Designing a minibinder against a sulfur relay protein

The target is a TusE/DsrC/DsvC family sulfur relay protein from a Hyphomicrobiales bacterium.

Target sequence: MHDILHPSQTGQNNEFPNAPVGWTTTEAQEKALAFGIKLGEDHWELVKVLQGCYAEDQNPPVRRLCDALAAVFKPRGGRKYLQQLFPGGPVTQGCAIAGLEPPAGTTNGSVGSVQ

Starting binder sequence: SEEEREEVDAHLEMVREYFEEIINSKASAERKRRRVLRVKSIIDKAAEARGNEYLLRRLEELVREILREIDEQDQ

The two are predicted to dock like this:
């Protein structure tokens, strides 16, 4: 009779290394669904970019978030493509889906939409 | 308006597809009902913030239908 050690339940890979505590992809999918967005590969990449920005600066200005997204998505159509992915604004909707507080000082999501 | 209703109907089509994934999962009926109601609550809050009463009504109808299907599976 072998004594079997149970593997650690924390051994799963985390595809979102900068995710906020308690954030799950299921919750992100449900928030995206509330916006009428079906999350695909590019949406998830945007979420990772935003979470990374917040890991470097807990209060990033909206301009830094917009610039980071534009840089990553430049080869895929840049601002136009980002607007197609997130019709209500890639920073506003992306932060909500990513479990991040949107940047302070925005009075509307148009700053993120204008990028 | 007619265009706004078409957008809501398309949105509800995506919501229905998500609910079908829940229905077809291996979770218990209670867990399925809880997830459906959680999703409803999230969408209701977004619709209420925009005053979208058409979405609220159509979602209520859809959720009632989905919960009935879960109950039928459970039997």
């Amino acid at each position: 009779m072998h004594d079997i050690l149970h593997p650690s339940q924390t051994g799963q890979n985390n595809e979102f290394p900068n995710a906020p505590v308690g954030w799950t992809t299921t919750e992100a999918q449900e928030k995206a669904l509330a916006f009428g967005i079906k999350l695909g590969e590019d949406h998830w990449e945007l979420v990772k970019v935003l979470q990374g920005c917040y890991a470097e600066d807990q209060n990033p200005p909206v301009r830094r978030l917009c610039d980071a997204l534009a840089a990553v998505f430049k080869p895929r159509g840049g601002r136009k493509y980002l607007q197609q992915l997130f019709p209500g604004g890639p920073v506003t909707q992306g932060c909500a889906i990513a479990g991040l507080e949107p940047p302070a000082g925005t009075t509307n999501g148009s700053v993120g939409s204008v990028q | 308006s007619e265009e706004e209703r078409e957008e809501v109907d398309a949105h509800l089509e995506m919501v229905r597809e998500y609910f079908e994934e829940i229905i077809n999962s291996k979770a218990s009926a209670e867990r399925k009902r809880r997830r459906v109601l959680r999703v409803k609550s999230i969408i209701d809050k977004a619709a209420e913030a925009r005053g979208n009463e058409y979405l609220l009504r159509r979602l209520e109808e859809l959720v009632r239908e989905i919960l009935r299907e879960i109950d039928e599976q459970d039997q």

Every structure and outcome here is a computer prediction, and none is a measurement.

Q: What do you predict the binder replacements p.Met14Tyr and p.Val15Met do to complex formation?

A: Complex formation is predicted to be strongly disfavoured. In the starting design, these neighbours on the binder's first helix rest against the target, Met14 on the loop residues Gly36 and Lys38, and Val15 on the helical Leu33. The variant has no reliable docked structure. A rigid ring and a longer chain may crowd this patch, though either could be responsible. The starting sequence remains the working design.

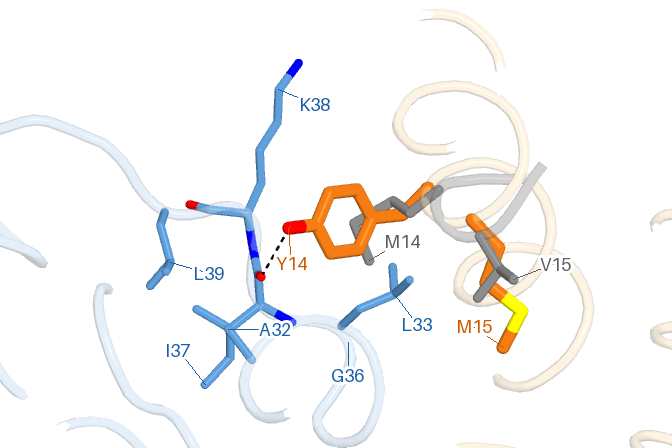
The replacements p.Met14Tyr and p.Val15Met near target Leu33, Gly36 and Lys38, with old side chains in gray, new ones in orange and target residues in blue. Throughout, dashed lines are the polar contacts of just the one model drawn; only those that persist from model to model count as bonds in the text.

Q: If p.Lys26Gly were made, would you expect a stronger or weaker binder?

A: Neither; predicted binding is comparable to before. Position 26 lies in a binder loop, where neither lysine nor glycine keeps a lasting contact with the target, so there is probably little to gain or lose. Lys26 stays.

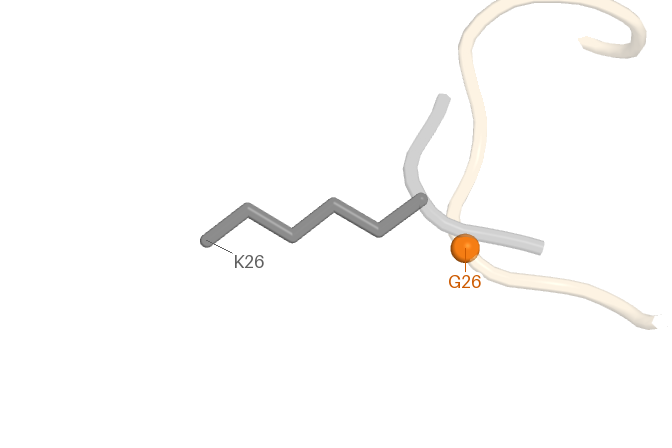
The replacement p.Lys26Gly, with no target residue near enough to be drawn.

Q: What is the predicted effect of p.His11Ile on binding?

A: Neutral. His11, on the binder's first helix, hydrogen bonds to the backbone of target Leu33 and Gly36 and lies against Gly36. Isoleucine keeps the packing but cannot make those bonds. Elsewhere, binder Ile42 settles onto target Glu30, while binder Val15 loses touch with Leu33. The gains may offset the losses, or the hydrogen bonds may add little. His11 is retained.

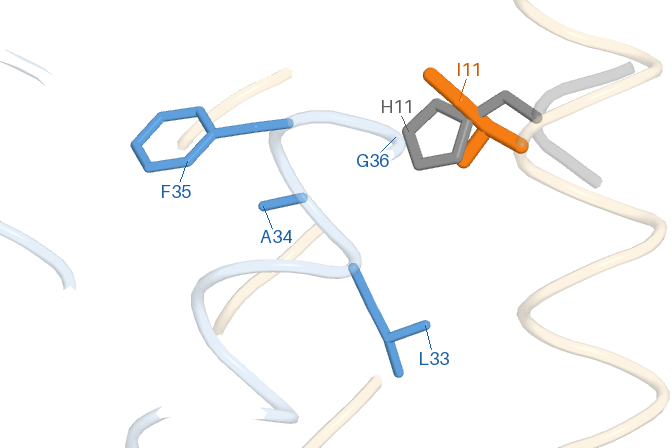
The replacement p.His11Ile beside target Leu33, Ala34, Phe35 and Gly36.

Q: How do you expect complex formation to respond to p.Val39Arg?

A: It is predicted to be heavily disfavoured. Val39, on the binder's second helix, packs against Glu30 in a target helix. Arginine might seem a natural partner for glutamate, yet the variant finds no convincing placement on the target. Its long, charged side chain probably does not fit the space a compact valine occupies. The working design keeps Val39.

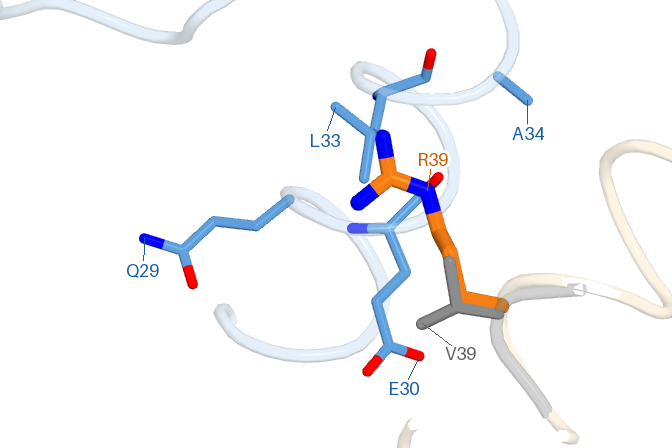
The replacement p.Val39Arg near target Glu30, Leu33 and Ala34, with the variant laid onto the earlier design's pose.

Q: Would you call the binder stronger or weaker after p.Met14Arg?

A: Much weaker, by prediction. With binder Met14 gone from its place against target Gly36 and Lys38, the docking becomes uncertain. Arginine would bring a positive charge close to that lysine, which may be unfavourable. Charge cannot explain the earlier tyrosine variant, but both results fit a preference for a flexible, nonpolar side chain. Met14 stays.

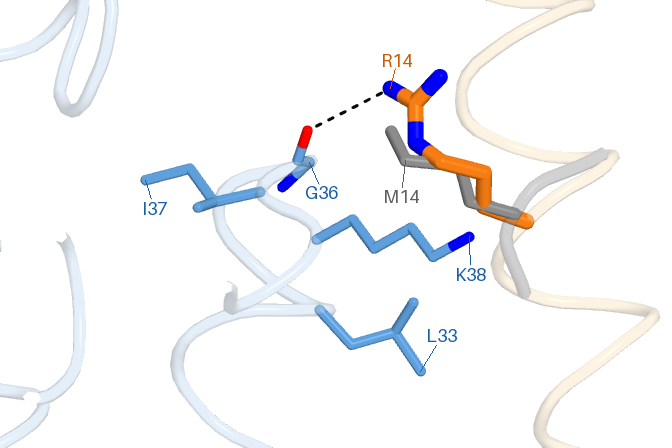
The replacement p.Met14Arg near target Leu33, Gly36, Ile37 and Lys38.

Q: What is the predicted effect on binding of p.Glu17Trp together with p.Arg38Asn?

A: Strongly negative. Glu17 on the binder's first helix forms a salt bridge with target Lys38, and Arg38 on its second helix forms one with target Glu30. Both replacements remove the charge, and no dependable complex emerges. Lost charge pairing is a plausible cause, although this variant cannot tell us which position matters more. Neither replacement is kept.

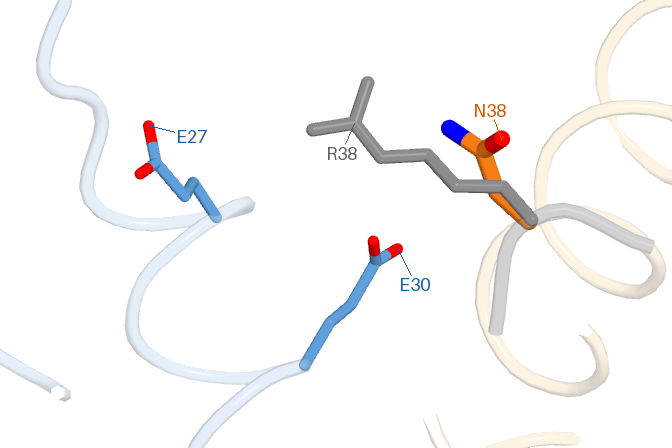
The replacement p.Arg38Asn near target Glu27 and Glu30.

Q: What outcome do you predict for complex formation with p.Arg38Tyr?

A: Complex formation is again predicted to be strongly disfavoured. This time binder Glu17 is untouched, and replacing binder Arg38 is enough to leave the model without a trustworthy pose. Tyrosine can donate a hydrogen bond, but it lacks the positive charge that complements target Glu30. That suggests the salt bridge is an anchor, and Arg38 remains.

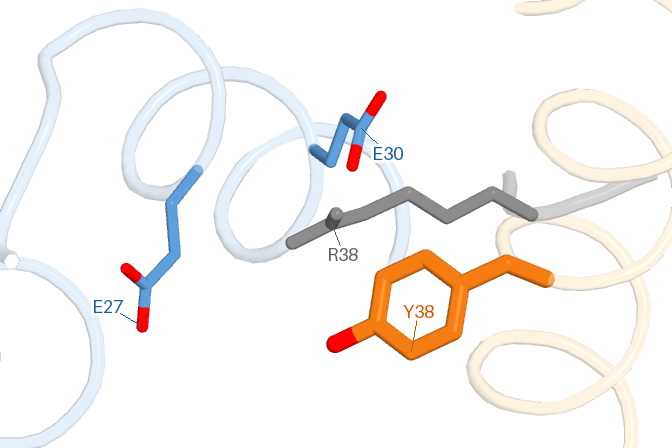
The replacement p.Arg38Tyr beside target Glu27 and Glu30.

Q: If p.Arg35Lys and p.Arg50Tyr were made, would the binder be stronger or weaker?

A: Weaker, in the prediction. Both positions lie on the binder's second helix. Arg35 only grazes target Thr26 and Glu30, and the shorter lysine holds no consistent contact. Position 50 makes no lasting contact with either side chain. Losing arginine's reach toward Glu30 may matter, but such faint contacts explain little, and the replacements are not separated. The working design is unchanged.

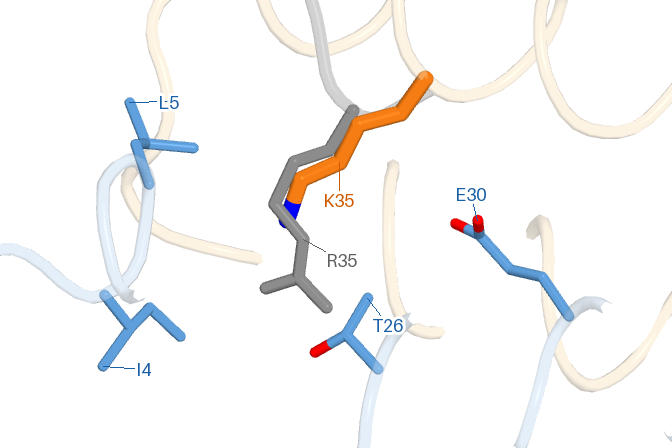
The replacement p.Arg35Lys near target Ile4, Leu5, Thr26 and Glu30.

Q: What, does p.Ile42Leu do to predicted binding?

A: Positive. Ile42, on the binder's second helix, just brushes target Glu30 and Ala34, whereas leucine packs against Glu30 and Lys31. The two side chains are the same size, but leucine branches farther from the backbone, which may let it lie along the hydrocarbon stems of these charged residues. Leu42 enters the working design.

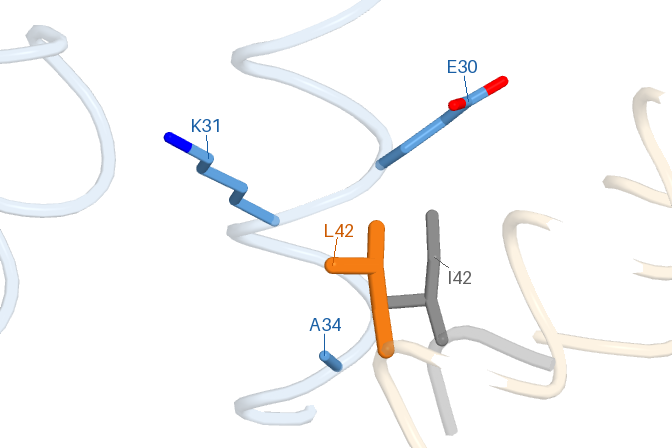
The replacement p.Ile42Leu facing target Glu30, Lys31 and Ala34.

Q: What do you predict for complex formation when p.Val15Ala is combined with p.Val39Leu?

A: It is predicted to be disfavoured. Shrinking binder Val15 to alanine leaves it scarcely in reach of target Leu33. The larger leucine at binder position 39 keeps the contact with Glu30 and extends to Leu33, but binder Leu42 loses its packing against Lys31. Moving bulk from one helix to the other may shift how the binder sits, though we cannot blame either replacement alone. Both valines stay.

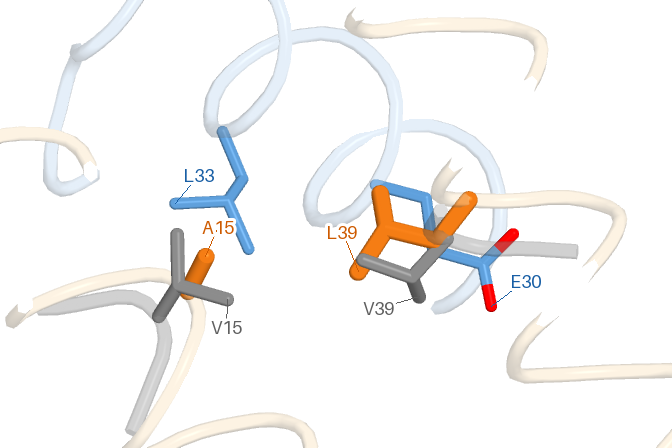
The replacements p.Val15Ala and p.Val39Leu around target Glu30 and Leu33.

Q: Would p.Tyr18Phe give a stronger or weaker binder?

A: A far weaker one is predicted. Tyr18, on the binder's first helix, packs against target Glu30 and Leu33 and hydrogen bonds to Glu30. Phenylalanine preserves the packing and lacks only the hydroxyl, so the hydrogen bond disappears. This is a clean comparison, and it suggests that a glutamate partly covered by the binder needs a polar partner here. Tyr18 is retained.

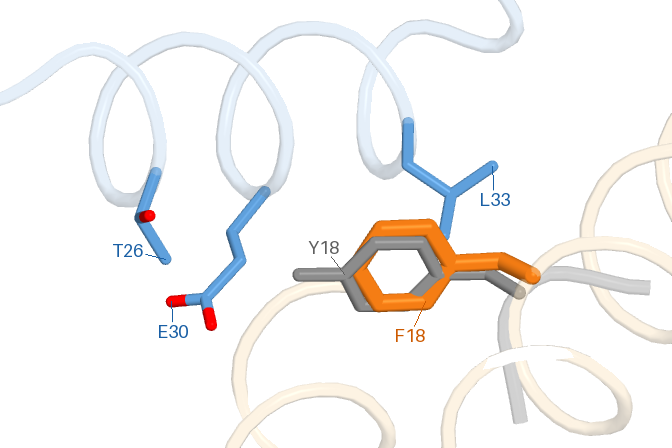
The replacement p.Tyr18Phe beside target Thr26, Glu30 and Leu33.

Q: What effect on binding do you predict for p.Ile43Val?

A: Positive. On the binder's second helix, both isoleucine and valine pack against target Ala34, so the contacts alone do not explain the gain. One possibility is that a side chain shorter by one carbon lets the helices sit more comfortably together. Val43 joins Leu42 in the working design.

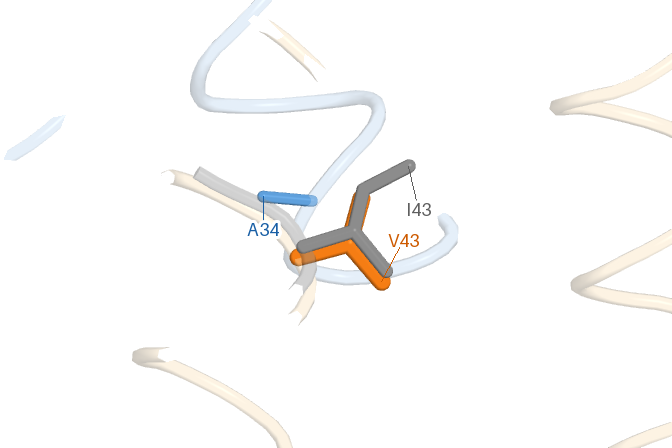
The replacement p.Ile43Val against target Ala34.

Q: How do you expect p.Ile23Val to affect complex formation?

A: It is predicted to leave complex formation essentially unaffected. The chemical change is the same as in the previous variant, but position 23, on the binder's first helix, has no persistent contact with the target before or after. Trimming it presumably leaves the interface as it is. Ile23 stays.

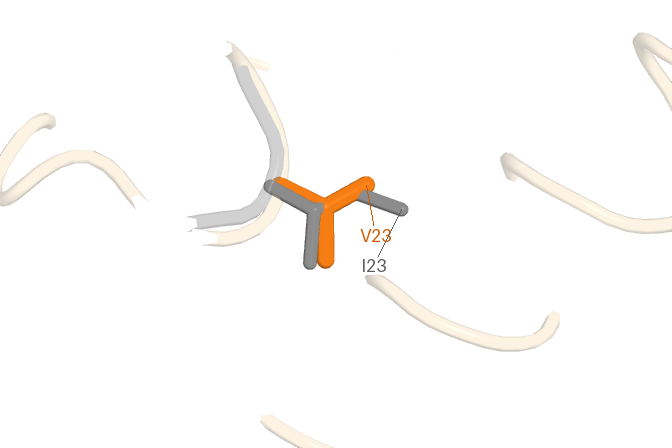
The replacement p.Ile23Val, with the old binder laid onto the new pose and no target residue close enough to be drawn.

Q: If p.Val43Thr were made, would you call the result stronger or weaker?

A: Neither; it is predicted to bind about as well as the working design. Threonine has nearly the shape of valine and still rests on target Ala34, although binder Ala46 loses its own contact with that residue. Size seems to count for more than strict hydrophobicity at position 43. With no clear gain, Val43 remains.

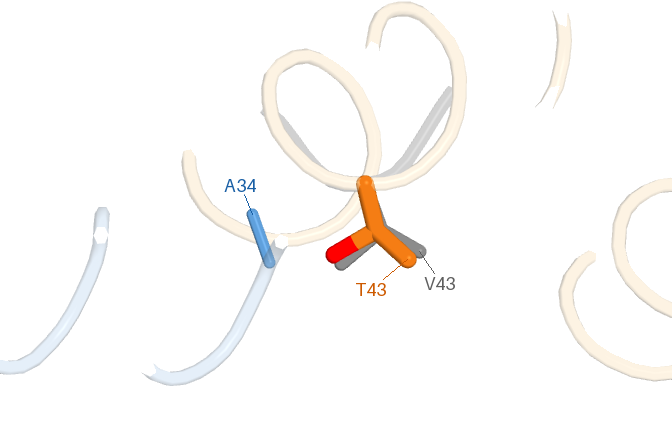
The replacement p.Val43Thr against target Ala34.

Q: What is the predicted effect of p.Tyr18Met with p.Arg35Leu on binding?

A: Strongly negative. In the working design, binder Arg35 now forms a salt bridge with target Glu30, while Tyr18 hydrogen bonds to that glutamate and packs against it and Leu33. Nonpolar replacements can supply neither polar interaction, and the model cannot place the variant with confidence. This agrees with Glu30 needing polar partners, but it does not isolate Arg35, since losing the Tyr18 hydroxyl alone is already costly. Neither replacement is adopted.

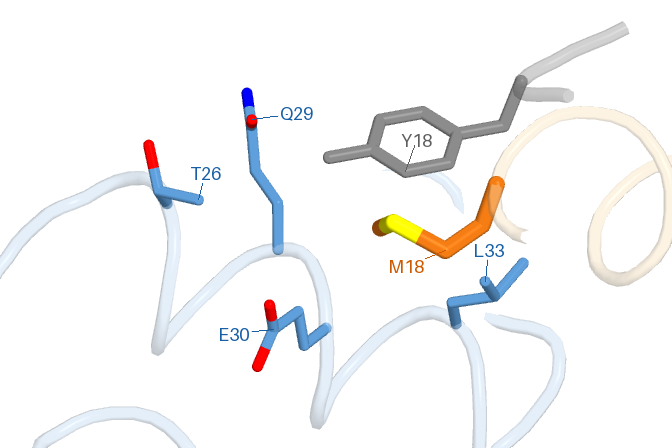
The replacement p.Tyr18Met near target Thr26, Gln29, Glu30 and Leu33.

Q: What do you predict p.Tyr18Phe and p.Arg38Lys together do to complex formation?

A: Complex formation is predicted to be disfavoured. Binder Phe18 again packs on target Glu30 and Leu33 without the hydrogen bond, the likely source of the loss. Lysine at binder position 38 keeps the salt bridge to Glu30 and also lies against it. The drop is smaller than with p.Tyr18Phe alone, but the working design has since gained Val43, so we cannot credit the lysine. Tyr18 and Arg38 both stay.

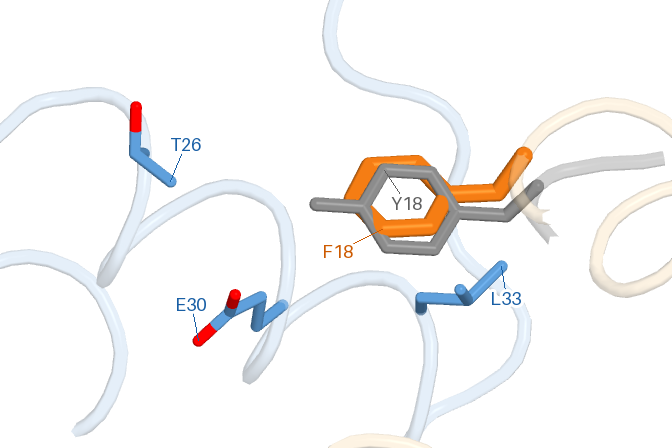
The replacement p.Tyr18Phe, from the variant that also carries p.Arg38Lys, near target Thr26, Glu30 and Leu33.

Q: With p.Glu2Arg and p.Ala46Val, would you expect a stronger or weaker binder?

A: Stronger, according to the prediction. Position 2, at the start of the binder's first helix, holds no regular contact with the target as glutamate or arginine. On the second helix, Ala46 packs against target Ala34 and Phe35, and valine offers the same partners more nonpolar surface. Better filling is a plausible reason, but a longer-range effect of the charge reversal cannot be excluded. Both replacements enter the working design.

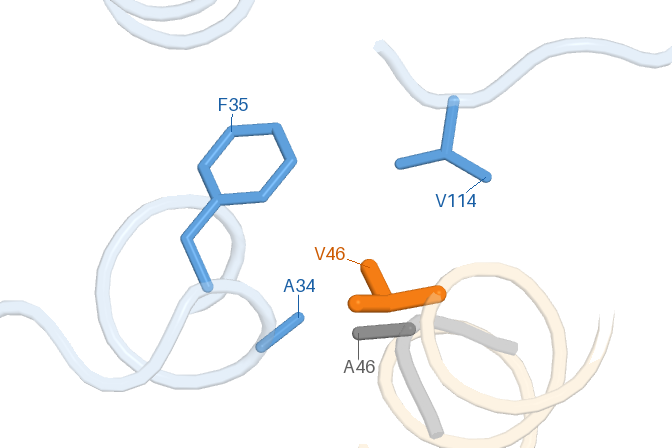
The replacement p.Ala46Val near target Ala34, Phe35 and Val114.

The best design overall therefore carries p.Glu2Arg, p.Ile42Leu, p.Ile43Val and p.Ala46Val. It is predicted to bind far better than the starting design, and its interface is modelled with confidence.

Final binder sequence: SREEREEVDAHLEMVREYFEEIINSKASAERKRRRVLRVKSLVDKVAEARGNEYLLRRLEELVREILREIDEQDQ

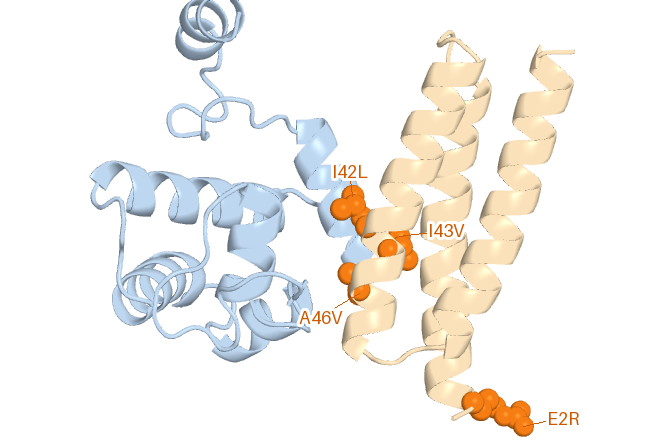
The whole final complex, with the target in pale blue, the binder in pale orange and the side chains that differ from the start as orange spheres.

What does this target want from a binder? Above all, the predictions favour polar partners around target Glu30: the hydroxyl of binder Tyr18, a positive charge at binder position 38 and, less certainly, Arg35.

Around that centre, they favour nonpolar side chains of closely matched size. On the binder's first helix, Val15 meets target Leu33, and the flexible Met14 lies across Leu33 and the loop from Gly36 to Lys38. His11 hydrogen bonds to the nearby target backbone, though isoleucine does about as well. On the second helix, the preferred set is a compact Val39 against target Glu30, Leu42 along Glu30 and Lys31, a small valine or threonine at 43 against Ala34, and probably Val46 against Ala34 and Phe35.

The predictions argue against removing the Tyr18 hydroxyl, losing the charge at binder position 38, or putting arginine at 14 or 39, and they advise caution with added bulk at 14 and 15. The replacements tried away from the interface at binder positions 23 and 26 make little difference to predicted binding.